A nanobody against a NifU C-terminal domain protein

The starting design is a nanobody of 121 residues that lays its three CDRs and part of its framework against a largely helical surface of the target, a NIF system FeS cluster assembly NifU C-terminal domain-containing protein from unclassified Enterobacteriaceae. All the complexes here are computed models, and the binding outcomes are predictions drawn from them, not measurements.

The target sequence is MNKKIEQNNNIQKLETQIRSYIINIINPILLKHGGSLQLKTVTIEKVALVKFVGGCQGCAMSQHTLNNWIVKELLNNFTELTNVQDITIHDINHFTYYK

The starting nanobody is QVQLVESGGGLVQAGGSLRLSCTASGYSIRILSAAWYRQAPGKERELVAAIFSGGRTIYADSVKGRFTISRDNTKNTVSLQMDSLKPEDTAVYYCNALIRDLRTGEAEVFWGQGTQVTVSS

Predicted complex (target, then binder):
């Protein structure tokens, strides 16, 4: 019981700190270019699930390159994370088959 | 307890220069990422410049080419060199930083209290 409470508190604390970083440092930059980053959750395996909303207009790099850079920045700053997973790819169960 | 303290603000003539400093007080800490914001009376707070953990920098269009953000982790300091100052740059400037506690490995965002920059014509 005590160990589960500490693990949940640690994950909630990590989630709060990542969300604060996104709100205060990442998103003011992205918002200038029409985008934002959302932290959906940090899993018990310490994977941060993130969603990129909108795009990066007027940026010097492609949207893909920018998103990859942000993912690496999160991993470098929050070393407890095992991974960052971009869940921007949406509802896949409505695939339109073509050919 | 970690605190961010800004210094270097003041009154300067248009065309002049100022260097703002933001120093993180505390033991066994490291600045990971930082930004400078400014807020003029009656206006929204706006991003001026940011520096990321890998050293990449970003600037607002209005200050690009005139302002330079830098970080010195041996002094736990983030600086904003402001050259070619204009009256439009008059504002309270705020430091914001993501700071790691090296003992716990935890990182947290802190804000400074602000320093006034006034550019006279």
């Amino acid at each position: 019981m005590n160990k589960k409470i500490e693990q949940n508190n640690n994950i909630q604390k990590l989630e709060t700190q990542i969300r604060s970083y996104i709100i205060n440092i990442i998103n003011p930059i992205l918002l200038k270019h029409g985008g934002s980053l959302q932290l959906k959750t940090v899993t018990i395996e310490k994977v941060a699930l993130v969603k990129f909303v909108g795009g990066c207009q007027g940026c010097a790099m492609s949207q893909h390159t920018l998103n990859n850079w942000i993912v690496k920045e999160l991993l470098n700053n929050f070393t407890e994370l095992t991974n960052v997973q971009d869940i921007t790819i949406h509802d896949i169960n409505h695939f339109t088959y073509y050919k | 307890q970690v605190q961010l303290v800004e210094s270097g603000g003041g009154l300067v003539q248009a065309g002049g220069s100022l260097r703002l400093s933001c120093t993180a007080s505390g033991y066994s800490i490291r600045i990971l990422s930082a930004a400078w914001y400014r807020q003029a009376p009656g206006k929204e707070r706006e991003l001026v410049a940011a520096i990321f953990s890998g050293g990449r920098t970003i600037y607002a269009d209005s200050v690009k080419g005139r302002f330079t953000i830098s970080r010195d982790n041996t002094k736990n300091t983030v600086s904003l060199q402001m050259d070619s100052l204009k009256p439009e740059d008059t504002a309270v400037y705020y430091c914001n930083a993501l700071i790691r506690d090296l003992r716990t490995g935890e990182a947290e965002v802190f804000w400074g209290q602000g320093t006034q920059v006034t550019v006279s014509s």

Numbering runs sequentially along each chain and follows no antibody scheme. In CDR1, the binder's L32 rests on the target's N77, and S33 hydrogen-bonds to the target's Y21. From CDR2, F52 lies against the target's I25, I29, W69 and E73, while S53 hydrogen-bonds to E73 and N77. CDR3 places L98 among the target's Y21, N77 and F78, reaches the backbone of N76 and N77 with R100, and forms a salt bridge from E106 to K13. The framework residues Y37 and W111 meet the target's N24.

Replacements are always in the binder, and the partners named for them are in the target unless stated otherwise. Each candidate is built on and compared with the reference, the best design so far, which at first is the starting design.

From what the model says, S53D+L98F+R100Y+E106R likely diminishes binding greatly. The candidate has no reliable pose, so only the old contacts can guide us. D53 would bring a negative charge to the target's E73, and R106 a positive one to K13, turning an attraction into a repulsion. Both look unfavorable, but the blame cannot be divided among four replacements.

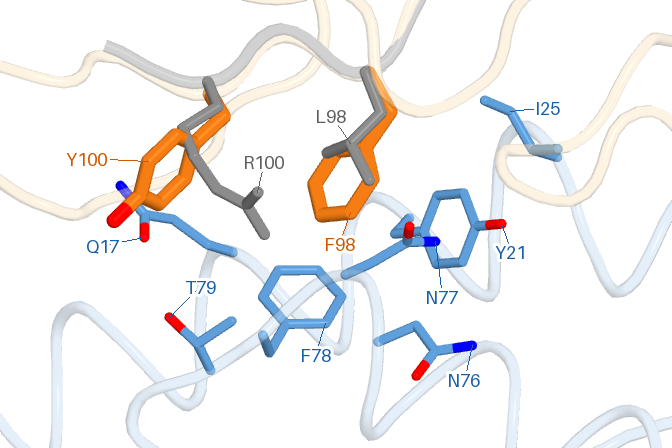
L98F and R100Y are laid onto the earlier design's pose near the target's Y21, N76, N77 and F78, with old side chains gray, new ones orange and target residues blue. Throughout, dashed lines are the polar contacts of just the one model drawn; a bond that most other predictions lack is treated as absent in the text.

Predicted engagement of the target by the L32Q variant wanes. Leucine packs against N77, and with glutamine the complex cannot be placed with confidence. An amide might seem a natural partner for asparagine, but the result suggests that the leucine's nonpolar surface is more useful here.

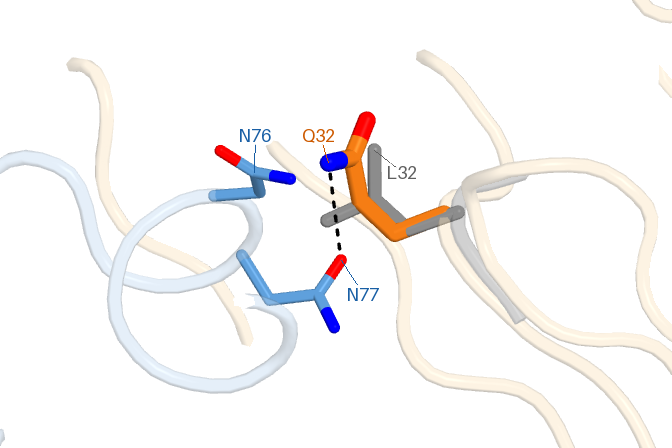
L32Q is shown beside the target's N76 and N77.

The binder is changed by Y59H, and what follows for predicted binding is no net effect. Tyrosine and histidine alike only graze the target's K32. This CDR2 side chain seems to have little to gain or lose from the exchange, and the reference stays.

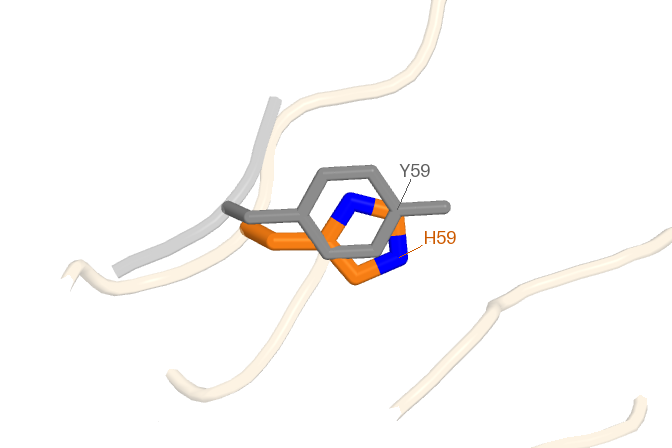
Y59H is shown with no target residue close enough to be drawn.

What Y59W+L98F+E108H+V109M does to modeled binding is weaken it. Y59 and E108 only brush K32 and Q17, whereas L98 and V109 both pack against Y21. Changing the shape of those two side chains may disturb the fit around that ring, though no dependable pose emerges to show it.

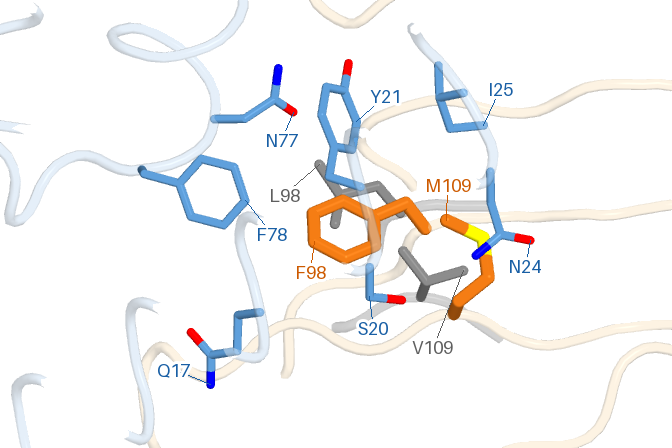
L98F and V109M are shown around the target's S20, Y21, N77 and F78.

Binding-wise, the L32H variant is predicted to be severely impaired. The leucine contact with N77 gives way to an uncertain pose. Histidine is polar like glutamine and also flat and rigid, which may explain why it is the poorer substitute.

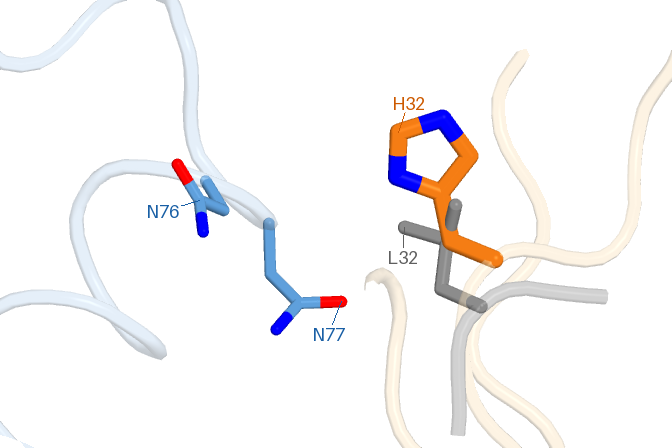
L32H is shown next to the target's N76 and N77.

If the binder takes on L98F alone, its engagement with the target will likely be greatly impaired. Leucine fits among Y21, N77 and F78, while phenylalanine yields no convincing complex. Both are hydrophobic, so the difficulty is presumably size and shape. This replacement could account for the losses in both earlier combinations containing it, although the one with Y59W suffers less, for reasons the contacts do not reveal.

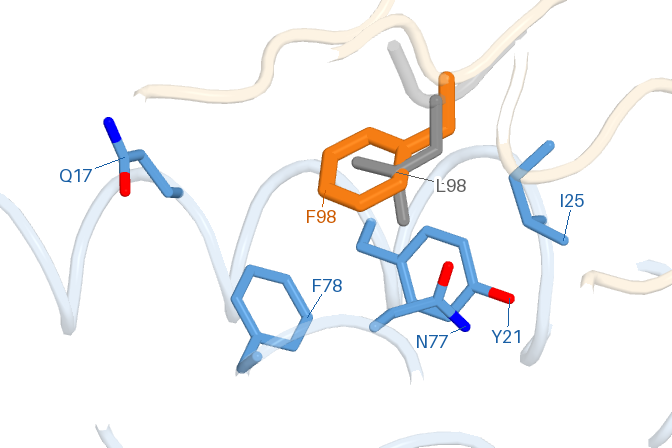
L98F is shown among the target's Y21, I25, N77 and F78.

According to the model, F52W+S53P likely diminishes binding sharply. The pose becomes unreliable. Tryptophan may be too large for the space F52 fills between I25, I29, W69 and E73, and proline has neither the hydroxyl nor the backbone NH with which serine can donate hydrogen bonds. Either could be responsible.

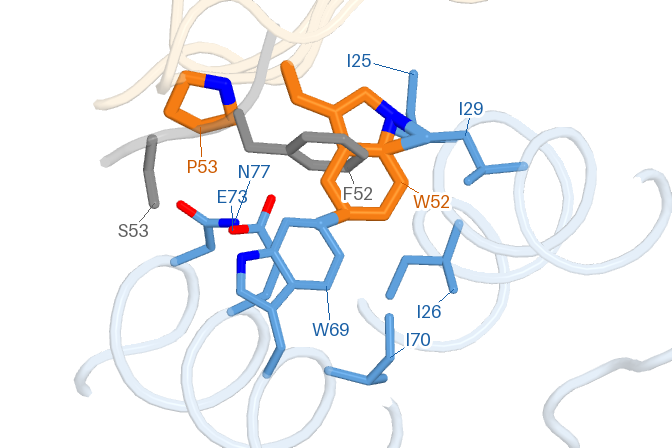
F52W and S53P are shown facing the target's I25, I29, W69, E73 and N77.

Modeled engagement by the E106F+V109L variant intensifies greatly, and it becomes the reference. Position 106 gives up its salt bridge with K13, and the phenylalanine only skims E80 in this model. L109 keeps the packing that valine had on S20 and Y21, extends it to N24, and makes a backbone hydrogen bond to Q17. The longer leucine plausibly seats CDR3 better along this helix, though the two replacements are not tested apart. The salt bridge, at least, is dispensable in this setting.

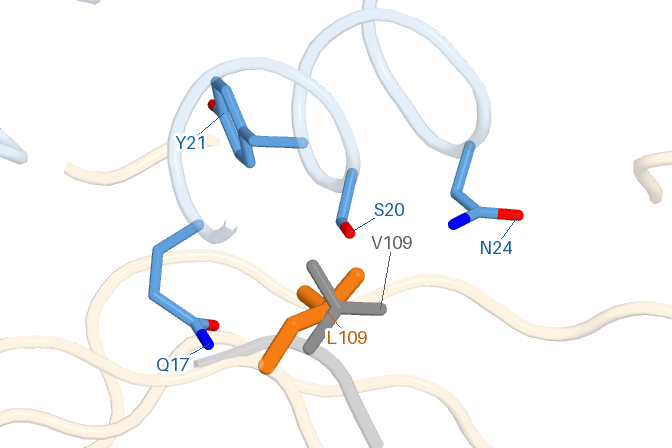
V109L is shown against the target's Q17, S20, Y21 and N24.

The next candidate carries A34I+F52E+R100Y+L109N, and what follows is a large predicted loss of binding. There is no trustworthy pose to inspect. E52 would put a carboxylate against hydrophobic residues and close to the target's own E73, and N109 would make the leucine's packing site polar. Both are plausible causes, as is extra bulk at position 34, where alanine just reaches I25.

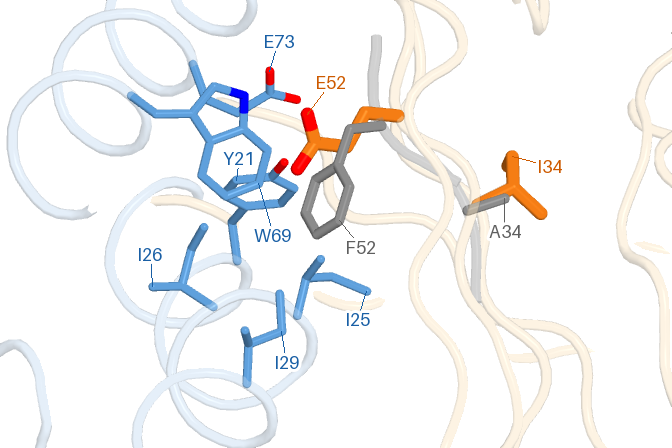
F52E and A34I are laid onto the earlier design's pose near the target's Y21, I25, I29, W69 and E73.

What S33G does to predicted binding is strengthen it, and the glycine is carried into the reference. Until now serine has packed on Y21 and hydrogen-bonded to both Y21 and E73, whereas glycine makes only glancing contact with Y21 and N77. The contacts alone do not explain the gain. Perhaps removing the side chain relieves crowding, or lets CDR1 adopt a more comfortable backbone conformation.

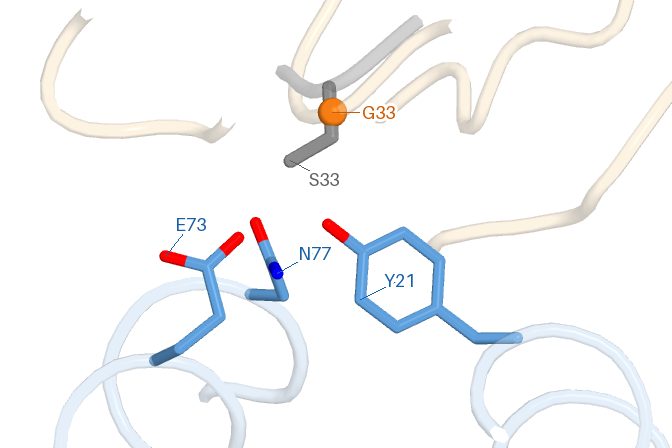
S33G is shown near the target's Y21, E73 and N77.

In terms of binding, the L32F+A34Q+R100Y+L109S variant is expected to be heavily impaired. The model cannot settle on a pose. Serine is too short to reproduce the packing of L109 on S20, Y21 and N24, and the other replacements alter the contacts around N77 and add bulk near I25. No single cause can be picked out.

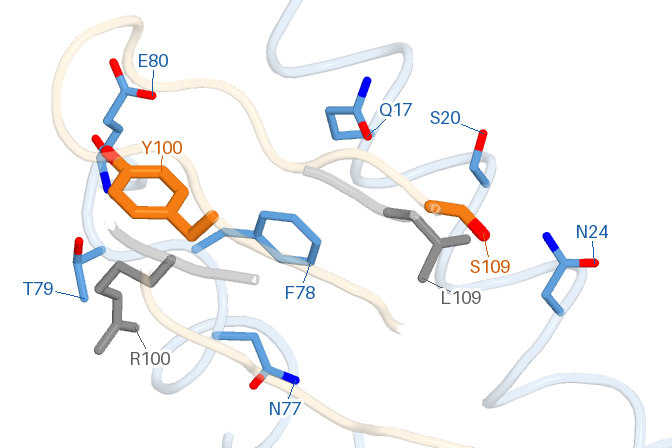
L109S and R100Y are laid onto the earlier design's pose beside the target's Q17, S20, N24, N77 and T79.

With L32H+F52L+N96R+A107V, the binder's engagement will likely be much impaired. Again the placement is uncertain. L32H has already been costly by itself, and a long, charged arginine may fit badly where N96 lightly touches N24 and I25. That leaves little to conclude about F52L, or about valine where A107 packs on F78.

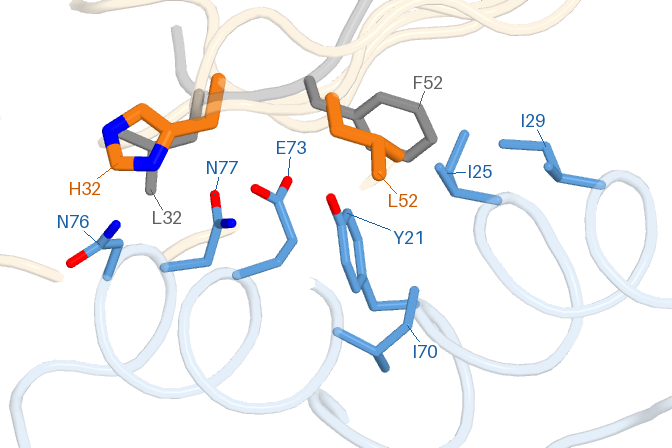
F52L and L32H are shown by the target's I25, I29, E73 and N77.

The model indicates that R100Y alone likely diminishes binding. Here the new contacts can be read: tyrosine packs on T79 and hydrogen-bonds to it, but the arginine's bonds to the backbone of N76 and N77 are gone. Those residues lie at the end of a helix, where free carbonyls are good partners for a guanidinium group, and the T79 contact apparently does not compensate. This may have contributed to the earlier losses involving R100Y.

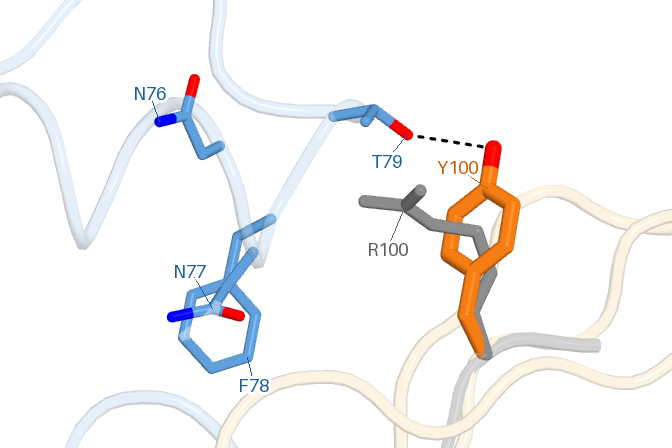
R100Y is shown near the target's N76, N77, F78 and T79.

Computed engagement by the L32S+L98M+R100Y+F106N variant wanes steeply, and no credible pose remains. Besides the known cost of R100Y, it replaces both leucines that touch N77. It also removes F106, which in the current reference packs on K13 and Q17. The loss exceeds that of R100Y alone, so the other replacements probably add to it, in unknown shares.

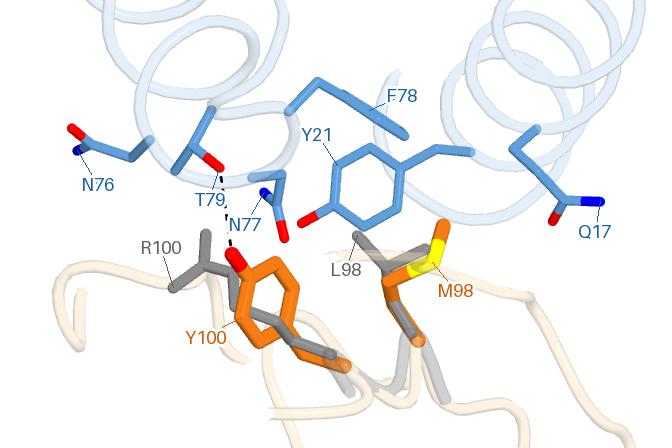
L98M and R100Y are shown around the target's Y21, N76, N77 and F78.

The binder is changed by I58L, with no net effect on predicted binding. Isoleucine packs on I29, and leucine spreads onto P28 and K32 as well. However, the binder's K64 now sits close to the target's K32, and the like charges may offset the extra packing. The reference keeps isoleucine.

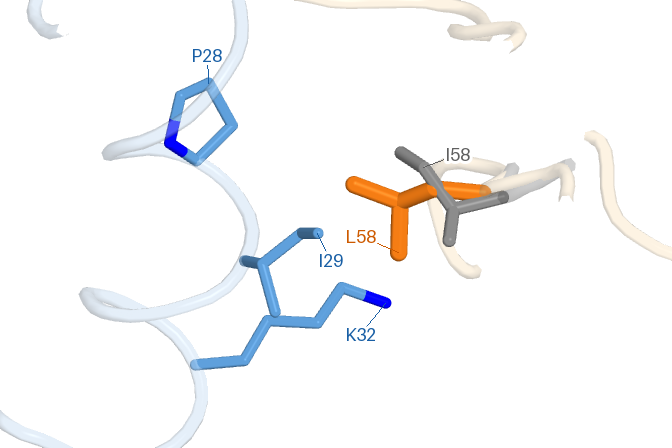
I58L is shown against the target's P28, I29 and K32.

What R56W+I58G+N96T+A107S does to binding, as computed, is strengthen it, and all four replacements enter the reference. W56 keeps the arginine's contact with W69 and adds M61, partners well suited to a broad aromatic ring. G58 largely withdraws from I29, but the binder's L47 and A50 now pack there and F52 reaches I26, as though the shorter residue lets the surfaces close up. S107 stays on F78 and gains a hydrogen bond to the backbone of N77. T96 only brushes I25, and L109 loses its packing on Y21. The gain belongs to the set as a whole.

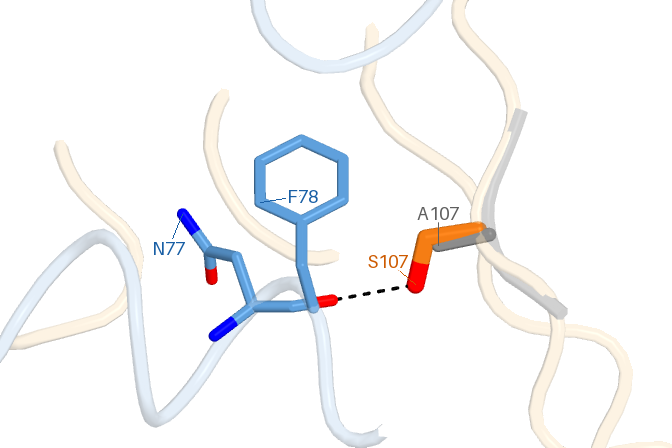
A107S is shown beside the target's N77 and F78.

Binding-wise, the F52L+S53T variant is predicted to be essentially unchanged, so the reference stands. L52 holds I25, I26, I29 and E73 but loses W69, and T53 reproduces the serine's hydrogen bonds to E73 and N77. Elsewhere, W56 picks up the target's L30 while L47 leaves I29. Retaining a hydrophobe and a hydroxyl seems sufficient, which also suggests F52L was not the main trouble in its earlier combination.

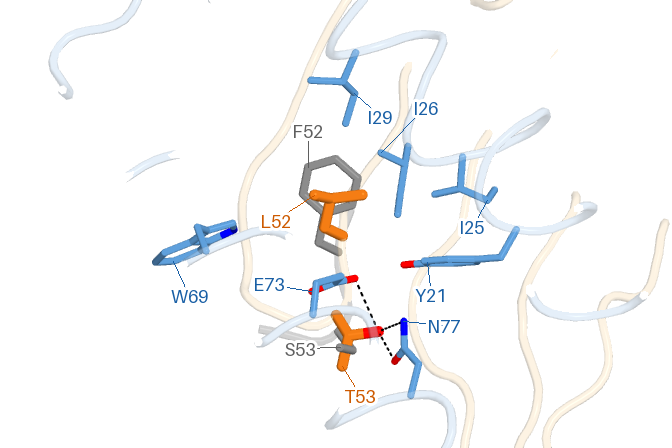
F52L and S53T are shown facing the target's I25, I26, I29, E73 and N77.

If the binder takes on G33I, its engagement will likely be impaired. Isoleucine packs on Y21 and N77, where glycine hardly touches the target, but S53 loses its hydrogen bonds to E73 and A50 comes off I29. The branched side chain seems to act as a wedge that displaces CDR2, which fits with glycine also outperforming serine here.

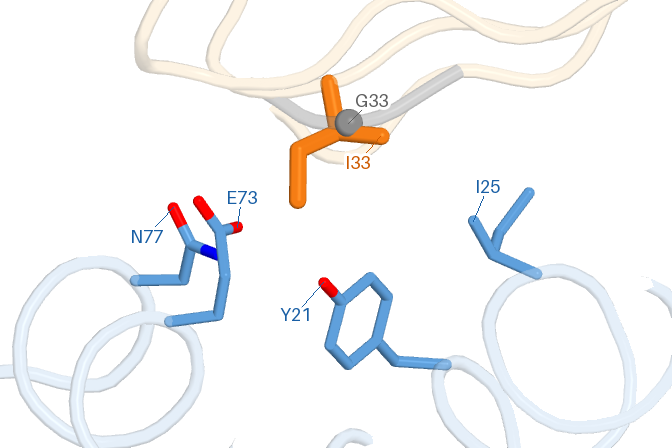
G33I is shown among the target's Y21, I25, E73 and N77.

The best design overall is therefore the reference carrying S33G+R56W+I58G+N96T+E106F+A107S+V109L. It is predicted to bind far better than the starting design, and its interface is modeled with confidence. That model also has the binder's D61 in a salt bridge with the target's K32, and the backbone of G54 hydrogen-bonded to E73.

Its sequence is QVQLVESGGGLVQAGGSLRLSCTASGYSIRILGAAWYRQAPGKERELVAAIFSGGWTGYADSVKGRFTISRDNTKNTVSLQMDSLKPEDTAVYYCTALIRDLRTGFSELFWGQGTQVTVSS

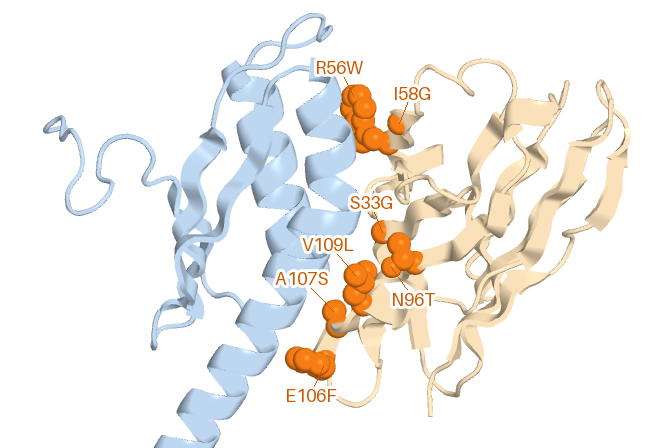
The whole final complex is shown with the target pale blue, the binder pale orange and the side chains that differ from the start as orange spheres.

For this target, the predictions favor well-fitted hydrophobic side chains supported by specific hydrogen bonds. Around the target's N77, they favor leucine at binder positions 32 and 98, and arginine at 100 to reach the backbone. The patch formed by the target's I25, I26 and I29 takes phenylalanine at binder position 52, next to a small hydroxyl residue at 53 for E73 and N77. Leucine with threonine does about as well as phenylalanine with serine.

With support only from combinations, they also favor F106 and L109 along the target's helix from K13 to N24, W56 against M61 and W69, and small residues at 58 and 107. Glycine is the preferred residue of those tried at 33. The things to avoid are glutamine or histidine at 32, phenylalanine at 98, tyrosine at 100, bulk at 33 and, less certainly, acidic residues facing the target's E73. An added contact is worth little in these models if it displaces the ones around it.